The target, a YukD family type VII secretion protein from Ligilactobacillus: MDEQLIRIGLKYAGTVYDLQVSKKTTLKLLAEQLGPALAVVNVNLPAKFELHLLNKALTLDENVPLQAYPLGNGDQFEVSVRKENDDDK

The starting binder, a nanobody: EVQLLESGGGEVQPGGSLRLSCAASGFTIGDSWMSWYRQAPGKQREWVSYIDDDGNTDYAESVKGRFTISRDNAKNTLYLQMSSLRAEDTAVYYCAKTDIPGIVGDITVFRNVWGQGTLVTVKP

A model of the two together, with the target as the first chain:
Amino acid sequence: MDEQLIRIGLKYAGTVYDLQVSKKTTLKLLAEQLGPALAVVNVNLPAKFELHLLNKALTLDENVPLQAYPLGNGDQFEVSVRKENDDDK
Amino acid sequence: EVQLLESGGGEVQPGGSLRLSCAASGFTIGDSWMSWYRQAPGKQREWVSYIDDDGNTDYAESVKGRFTISRDNAKNTLYLQMSSLRAEDTAVYYCAKTDIPGIVGDITVFRNVWGQGTLVTVKP
């Protein structure tokens, strides 16, 4: 097993996509790379979204490397689109 | 074309063992990455283990030391030996043919073709 890499799941639109990323990455950098990465498998993420860790009571700072948190192979994140301007309904 | 058929699931008591099999057709498993996933009731499907085309393996933290992935290239069959089973291992287990369509920045993207699944129930 490679101590510098972590296997994660990315839940989007009802499907979980499997990724391997550097533990030195941040959520902010990961979010910037996810669009191009998922386009390789013909998945188009929204231009702006947030990443939320699933099934753990842990809030991650988007600018802090993943290795600073107790994450392991198999942890999952969910792609969430903006919710703050719920102006229409 | 590519087909994966899992078998070997069933009911087992805590601490027990099971060996899952996945018969592959339409491709040669020794030339591919092969993976196991599982989906517990009410939860998302999660990665369990892989074996790559060179025979390197890795495991989710939750199963490391208890599960062993292997294959028999002559039979074109993938295996998951599960030991020291616990209630949280109850799930439908899926075999997958995995490839890597691309690497972008620090992200490796995996793509899977799925089997039908086989149910493992660990009784309380």
């Amino acid at each position: 097993m490679d101590e510098q890499l972590i296997r994660i799941g990315l839940k989007y639109a009802g499907t979980v996509y499997d990724l391997q990323v550097s533990k030195k990455t941040t959520l902010k950098l990961l979010a910037e790379q996810l669009g191009p990465a998922l386009a390789v498998v013909n998945v188009n993420l929204p231009a702006k979204f947030e990443l939320h860790l699933l099934n753990k009571a842990l809030t991650l700072d988007e600018n802090v490397p993943l290795q600073a948190y107790p994450l392991g192979n198999g942890d999952q994140f969910e792609v969430s689109v903006r919710k703050e301007n719920d102006d229409d309904k | 074309e590519v087909q994966l058929l899992e078998s070997g699931g069933g009911e087992v008591q805590p601490g027990g063992s099971l060996r899952l099999s996945c018969a592959a057709s339409g491709f040669t498993i020794g030339d591919s990455w092969m993976s196991w996933y599982r989906q517990a009731p009410g939860k998302q499907r999660e990665w369990v283990s892989y074996i790559d085309d060179d025979g390197n393996t890795d495991y989710a933290e939750s199963v490391k030391g208890r599960f062993t992935i292997s294959r028999d290239n002559a039979k074109n069959t993938l295996y998951l030996q599960m030991s020291s089973l616990r209630a949280e291992d109850t799930a439908v287990y899926y075999c997958a043919k995995t490839d890597i369509p691309g690497i972008v920045g620090d992200i490796t993207v995996f793509r899977n073709v799925w089997g039908q699944g086989t149910l493992v129930t660990v009784k309380p």

The site on the target has two parts. Its strands present the charged R7 and D18 along with Q20, while L19 and V21 join helix residues from L30 to V41 in a largely hydrophobic patch. The binder's CDR3 loop pairs backbone to backbone with target D18 and Q20 and reaches across that patch.

Residues are numbered sequentially along each chain, not by an antibody scheme, and every mutation is on the binder. All structures and binding effects here are computed rather than measured.

The first variant is D52K+T98D+P101A. Binder D52 and T98 have no steady target contact, while P101 rests on target V40 and V41. The interface is predicted to become stronger, and this becomes the baseline. D98 forms a salt bridge with target R7, K52 grazes target Q20, and A101 loses most of proline's packing. The salt bridge is a plausible contributor, though it isn't tested alone.

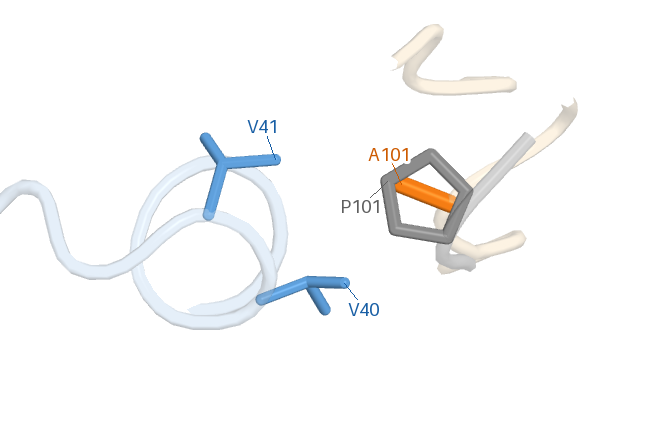
P101A, with the old side chain in gray, the new one in orange, and target V40 and V41 in blue. Throughout, dashed lines are the polar contacts of just the one model drawn; only those that persist from model to model count as bonds in the text.

In S35L+G102K+I107T, S35 and G102 start out brushing target R7 and V40 respectively, while I107 nestles among target L19, V21, L30, Q33, L34 and A37. The computed verdict is strongly destabilizing. T107 hydrogen-bonds to target Q33 but lets go of L19, L34 and A37. Lost hydrophobic packing may outweigh K102's new contacts with target A37 and V40.

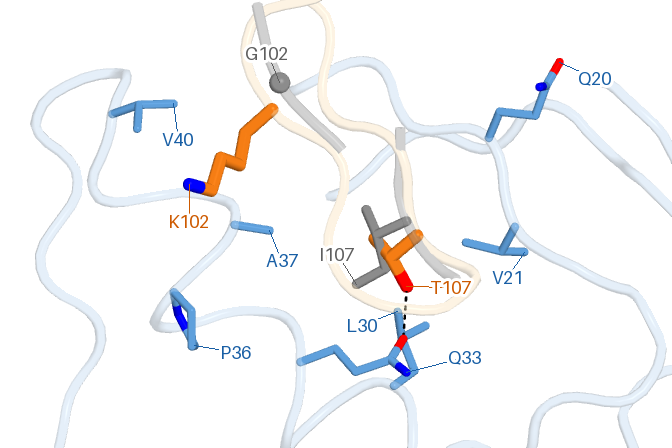
I107T and G102K, with target V21, L30, Q33, A37 and V40.

Next comes T57I+F110L+N112H. T57 has no steady partner, F110 lies against target R7, D18, L19 and Q20, and N112 skims target D18. The model suggests this variant binds better, so it becomes the baseline. H112 packs against and hydrogen-bonds to target D18, L110 keeps the backbone pairing, and I57 stays out of contact. Binder S35 and K52 gain hydrogen bonds to target R7 and Q20 respectively, perhaps because leucine leaves them more room.

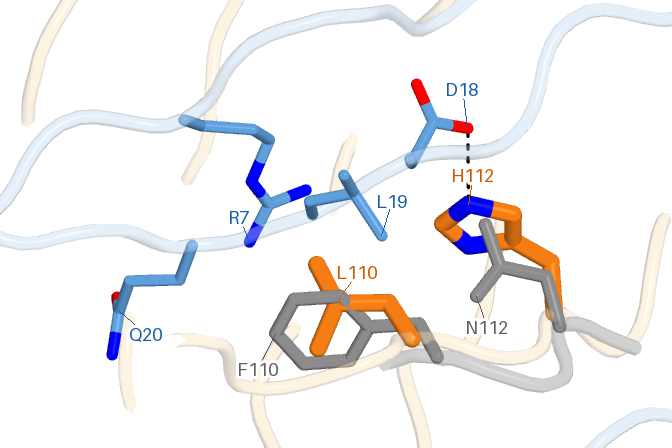
F110L and N112H, with target R7, D18, L19 and Q20.

L110I alters the leucine that sits against target R7 and D18. The resulting binder is expected to hold the target less tightly. Isoleucine keeps those contacts, but binder S35 loses its hydrogen bond to target R7. Branching closer to the backbone may fit this spot less well.

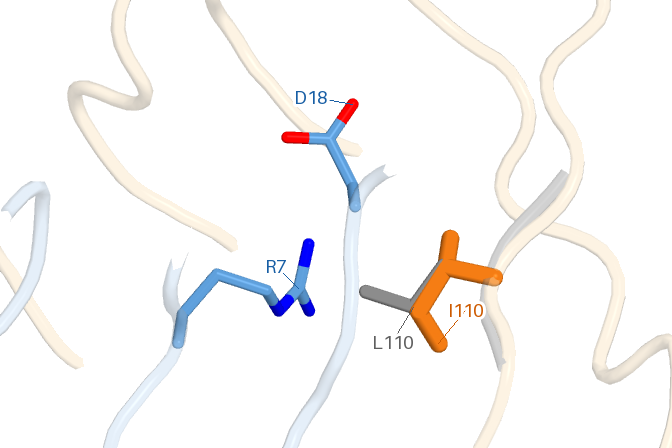
L110I, with target R7 and D18.

H112R replaces the histidine bonded to target D18. In the prediction, it hurts binding badly. Arginine makes a salt bridge with D18 but also comes close to target R7, and binder K52 loses its bond to target Q20. Repulsion between the arginines probably outweighs the new pairing.

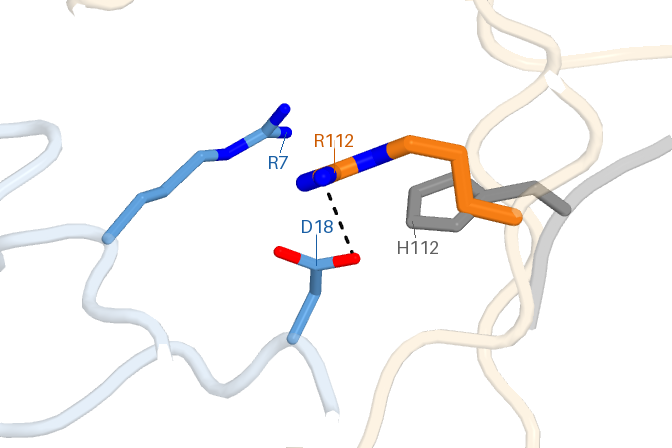
H112R, with target R7 and D18.

K52N changes the lysine that hydrogen-bonds to target Q20. The modelled interface becomes weaker. Asparagine finds no steady partner, presumably because it lacks lysine's reach.

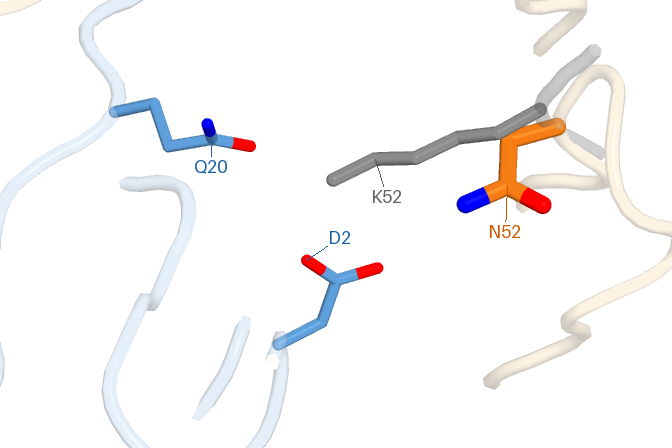
K52N, with target D2 and Q20.

Y50I+G102D+D106R spans two loops. Y50 lightly contacts target R7 and N73, G102 grazes target V40, and D106 has a backbone hydrogen bond to target Q33. The combination is predicted to be strongly destabilizing. R106 keeps that bond, but D102 puts a charge against hydrophobic target V40, and binder Y37 loses its bond to target D18. Either could contribute.

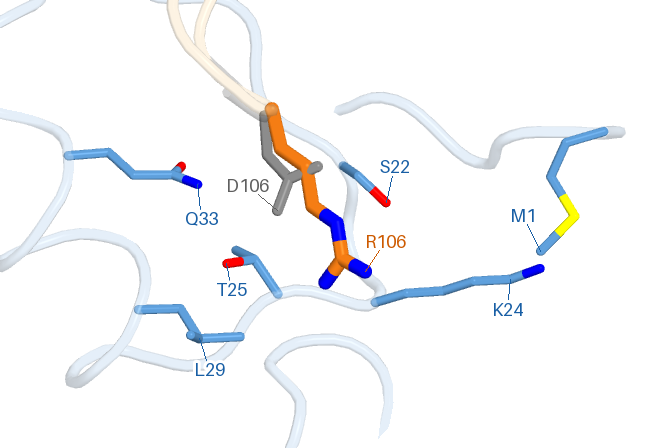
D106R, with target S22, K24, T25 and Q33.

V104L+D106H+I107N changes the stretch where V104 rests on target P36 and A37, D106 bonds to target Q33, and I107 fills the hydrophobic patch. Compared with the baseline, predicted binding is far worse. No reliable bound arrangement emerges, so there are no contacts to interpret, though a polar asparagine at 107 is a reasonable suspect.

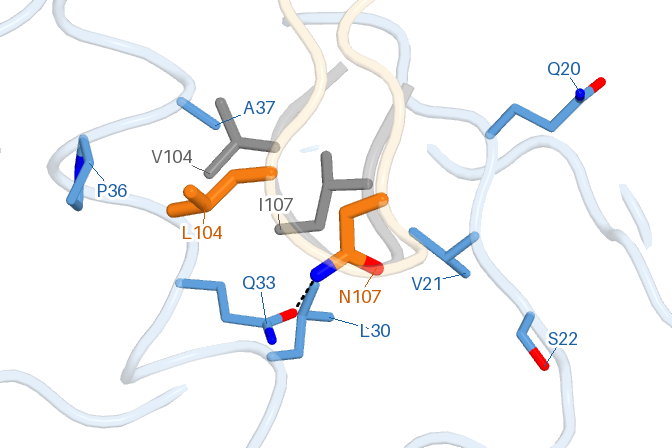
I107N and V104L, with target V21, L30, Q33, P36 and A37.

L110E puts an acid where leucine meets target R7 and D18. This binder is expected to bind less tightly. E110 gains a salt bridge to target R7 and a hydrogen bond to Q20, but sits near the negative D18, while binder Y37 and K52 lose their bonds to target R7 and Q20. As at 112, attracting one of the target's neighbouring charges seems to mean repelling the other.

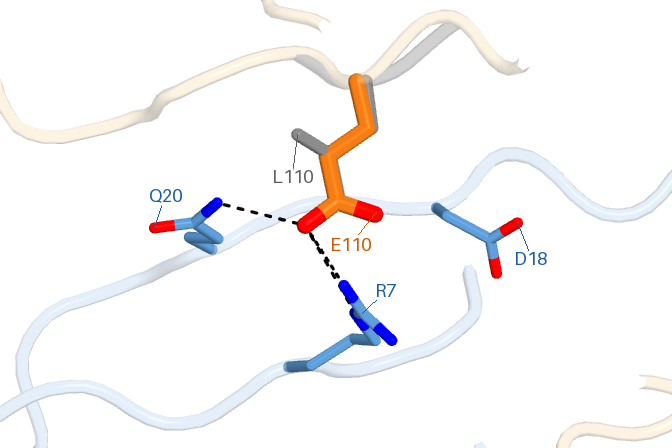
L110E, with target R7, D18 and Q20.

In S35T+D58R+G105V, the outgoing S35 and D58 hydrogen-bond to target R7 and N73 respectively, and G105 skims target Q33. The set appears to hurt modelled binding severely. Both bonds fade to glancing contacts, and binder Y37 loses its bond to target R7. V105 settles against target Q33, apparently too little compensation.

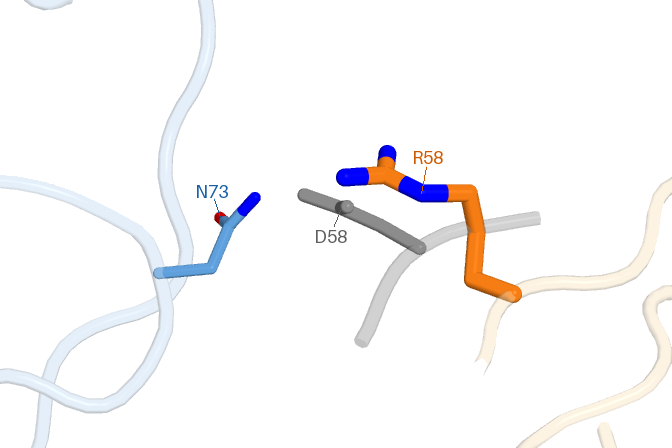
D58R, with target N73.

A101R+V104I+L110F involves A101, lightly touching target V40 and V41, V104, on target P36 and A37, and L110, on target R7 and D18. The computed interface becomes much weaker. R101 remains peripheral and I104 adds target V40, but F110 loses the backbone bond to target D18. Binder S35, Y37 and K52 also lose hydrogen bonds, suggesting that added bulk disturbs the polar network.

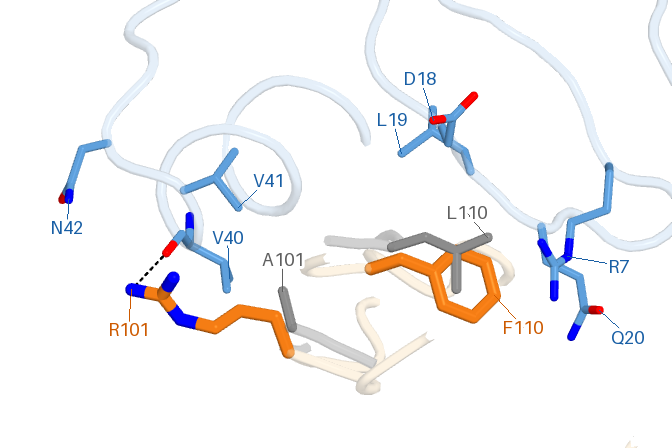
L110F and A101R, with target R7, D18, Q20, V40 and V41.

W33L swaps out a CDR1 tryptophan that leans on target Q20. The prediction rates it strongly destabilizing. Leucine lies against target R7 instead, and binder K52 loses its bond to target Q20. A greasy side chain pressed against the charged arginine may be the problem.

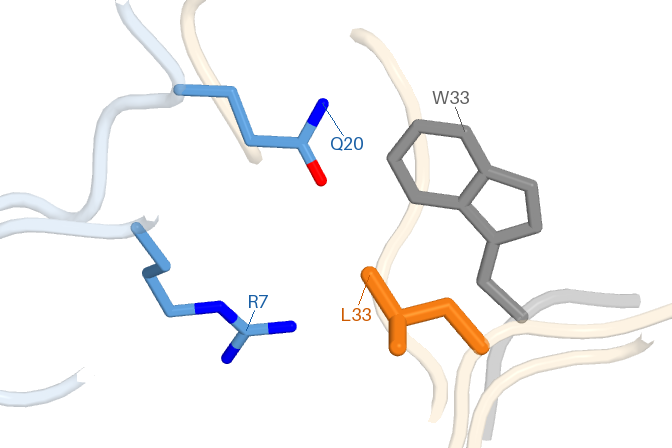
W33L, with target R7 and Q20.

S35D+D106Q+L110D replaces the serine bonded to target R7, the aspartate bonded to target Q33, and the leucine beside target R7 and D18. It is predicted to bind far worse than the baseline. D35 and D110 both form salt bridges with target R7, and Q106 bonds to target T25, but binder Y37 and W47 lose packing against target D18 and R7 respectively. Crowding acids around an arginine already paired with binder D98 may cost more than it returns.

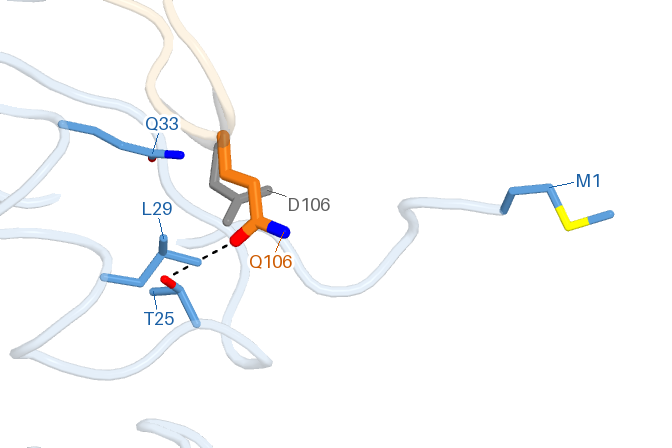
D106Q, with target T25, L29 and Q33.

A101V+V104F+V109L enlarges three hydrophobic residues. A101 brushes target V40 and V41, V104 covers target P36 and A37, and V109 fits against target L19, A37 and V41. The expected result is looser binding. F104 adds target V40, but L109 retains only V41, and binder Y37 loses its bonds to target R7 and D18. The larger side chains may keep the loop from seating properly.

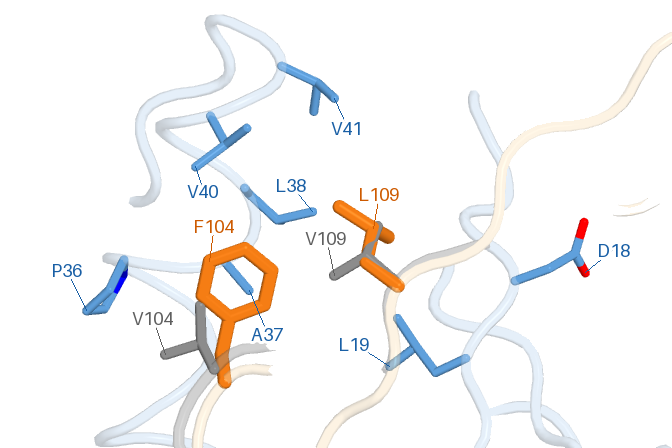
V109L and V104F, with target L19, P36, A37, V40 and V41.

K52D+A101P+H112N restores three starting residues. In the baseline, K52 bonds to target Q20, A101 grazes target V40 and V41, and H112 bonds to target D18. The reversal is predicted to hurt binding greatly. Proline regains its packing, but D52 and N112 fail to keep the hydrogen bonds, suggesting that those polar contacts matter more.

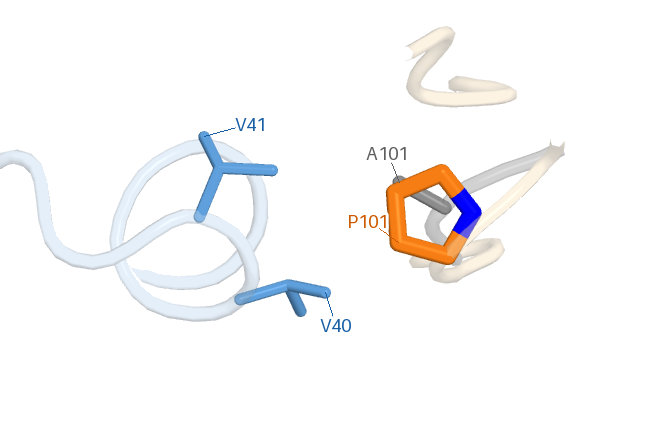
A101P, with target V40 and V41.

I107H changes only the isoleucine in the target's hydrophobic patch. The modelled interface becomes far weaker. Histidine still meets target V21, L30 and Q33 but loses L19, L34 and A37, just as threonine did. This isolated change supports the idea that the patch needs an aliphatic side chain of the appropriate shape.

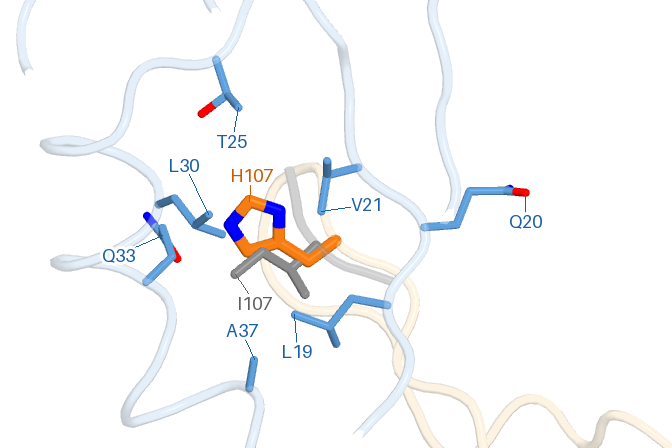
I107H, with target L19, V21, L30, Q33 and A37.

T108F replaces a threonine that lies against target Q20 and pairs with its backbone. The computed verdict is about neutral, and the baseline stays. Phenylalanine keeps both contacts and adds target L5, while binder K52 loses its bond to target Q20. The gain and loss may cancel.

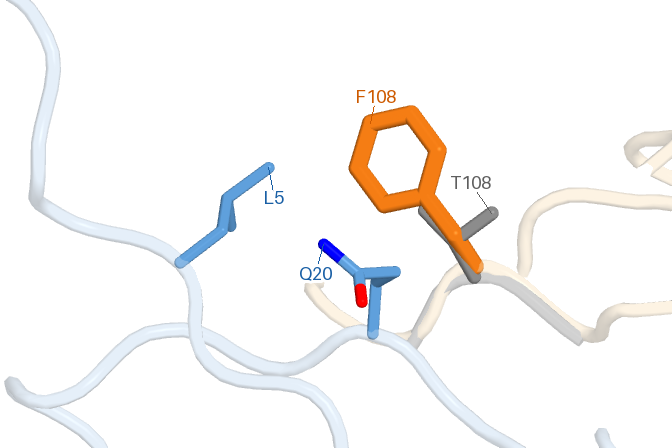
T108F, with target L5 and Q20.

A101H+I107Y+L110K alters the alanine near target V40 and V41, the isoleucine in the hydrophobic patch, and the leucine on target R7 and D18. Against the baseline, the model points to much worse binding. It cannot place the binder with confidence, so contacts offer no explanation. Tyrosine may be too large for its spot, and target R7 may repel the lysine.

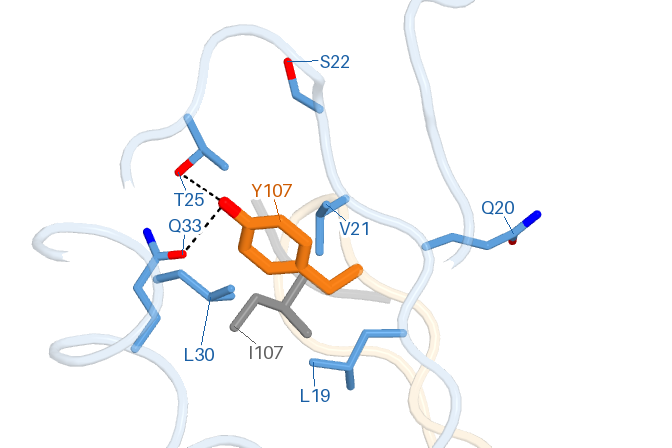
I107Y, with target L19, V21, L30 and Q33.

W33D puts an acid in place of the tryptophan resting on target Q20. This binder is predicted to bind more tightly and becomes the baseline. D33 has no steady target contact, so the cause is unclear. Elsewhere, binder Q44 bonds to the backbone of target G14, binder Y50 bonds to target N73, and binder D106 meets target T25. A small acid may suit the surroundings of target R7 in a way leucine does not.

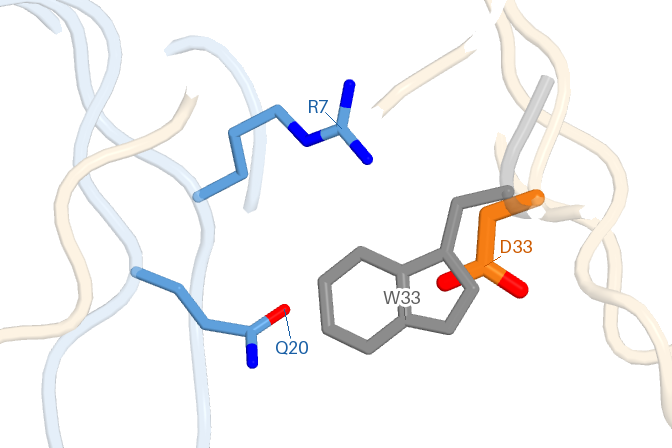
W33D, with target R7 and Q20.

The best design overall carries W33D+D52K+T57I+T98D+P101A+F110L+N112H and is predicted to bind far better than the start, with a confidently modelled interface.

Its sequence: EVQLLESGGGEVQPGGSLRLSCAASGFTIGDSDMSWYRQAPGKQREWVSYIKDDGNIDYAESVKGRFTISRDNAKNTLYLQMSSLRAEDTAVYYCAKDDIAGIVGDITVLRHVWGQGTLVTVKP

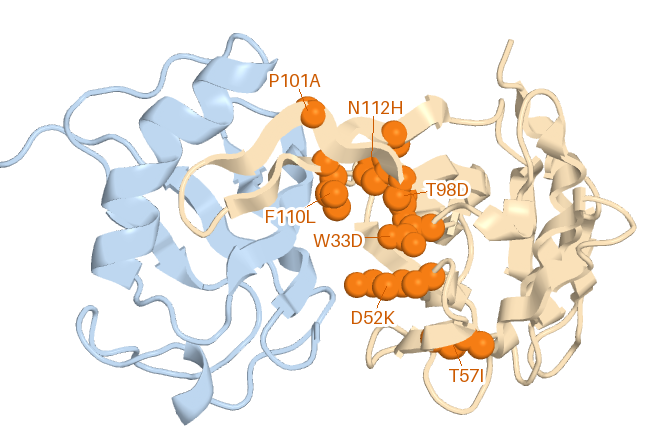
The final complex, with the target in pale blue, the binder in pale orange, and side chains that differ from the start as orange spheres.

On this target's hydrophobic patch, the predictions favor compact aliphatic side chains: isoleucine at binder position 107, supported by valines at 104 and 109. The evidence is clearest for I107, since the valines are only changed alongside other residues. Binder positions 108 and 110 pair with the target's backbone at Q20 and D18. The former accepts threonine or phenylalanine, while the latter does best with leucine.

Around target R7 and D18, the predictions favor an acid at binder position 98 and neutral hydrogen-bonding partners in S35, Y37 and H112. They also favor a long lysine at 52 to reach target Q20, and aspartate over tryptophan or leucine at 33. Binder Y50 and D58 complete the polar network at target N73.

The modelled results argue against polar or bulky residues at binder position 107, charges at 110 or 112 that face both target R7 and D18, and extra bulk that disrupts existing hydrogen bonds. Even a new salt bridge needs weighing against the charges beside it and the contacts it displaces.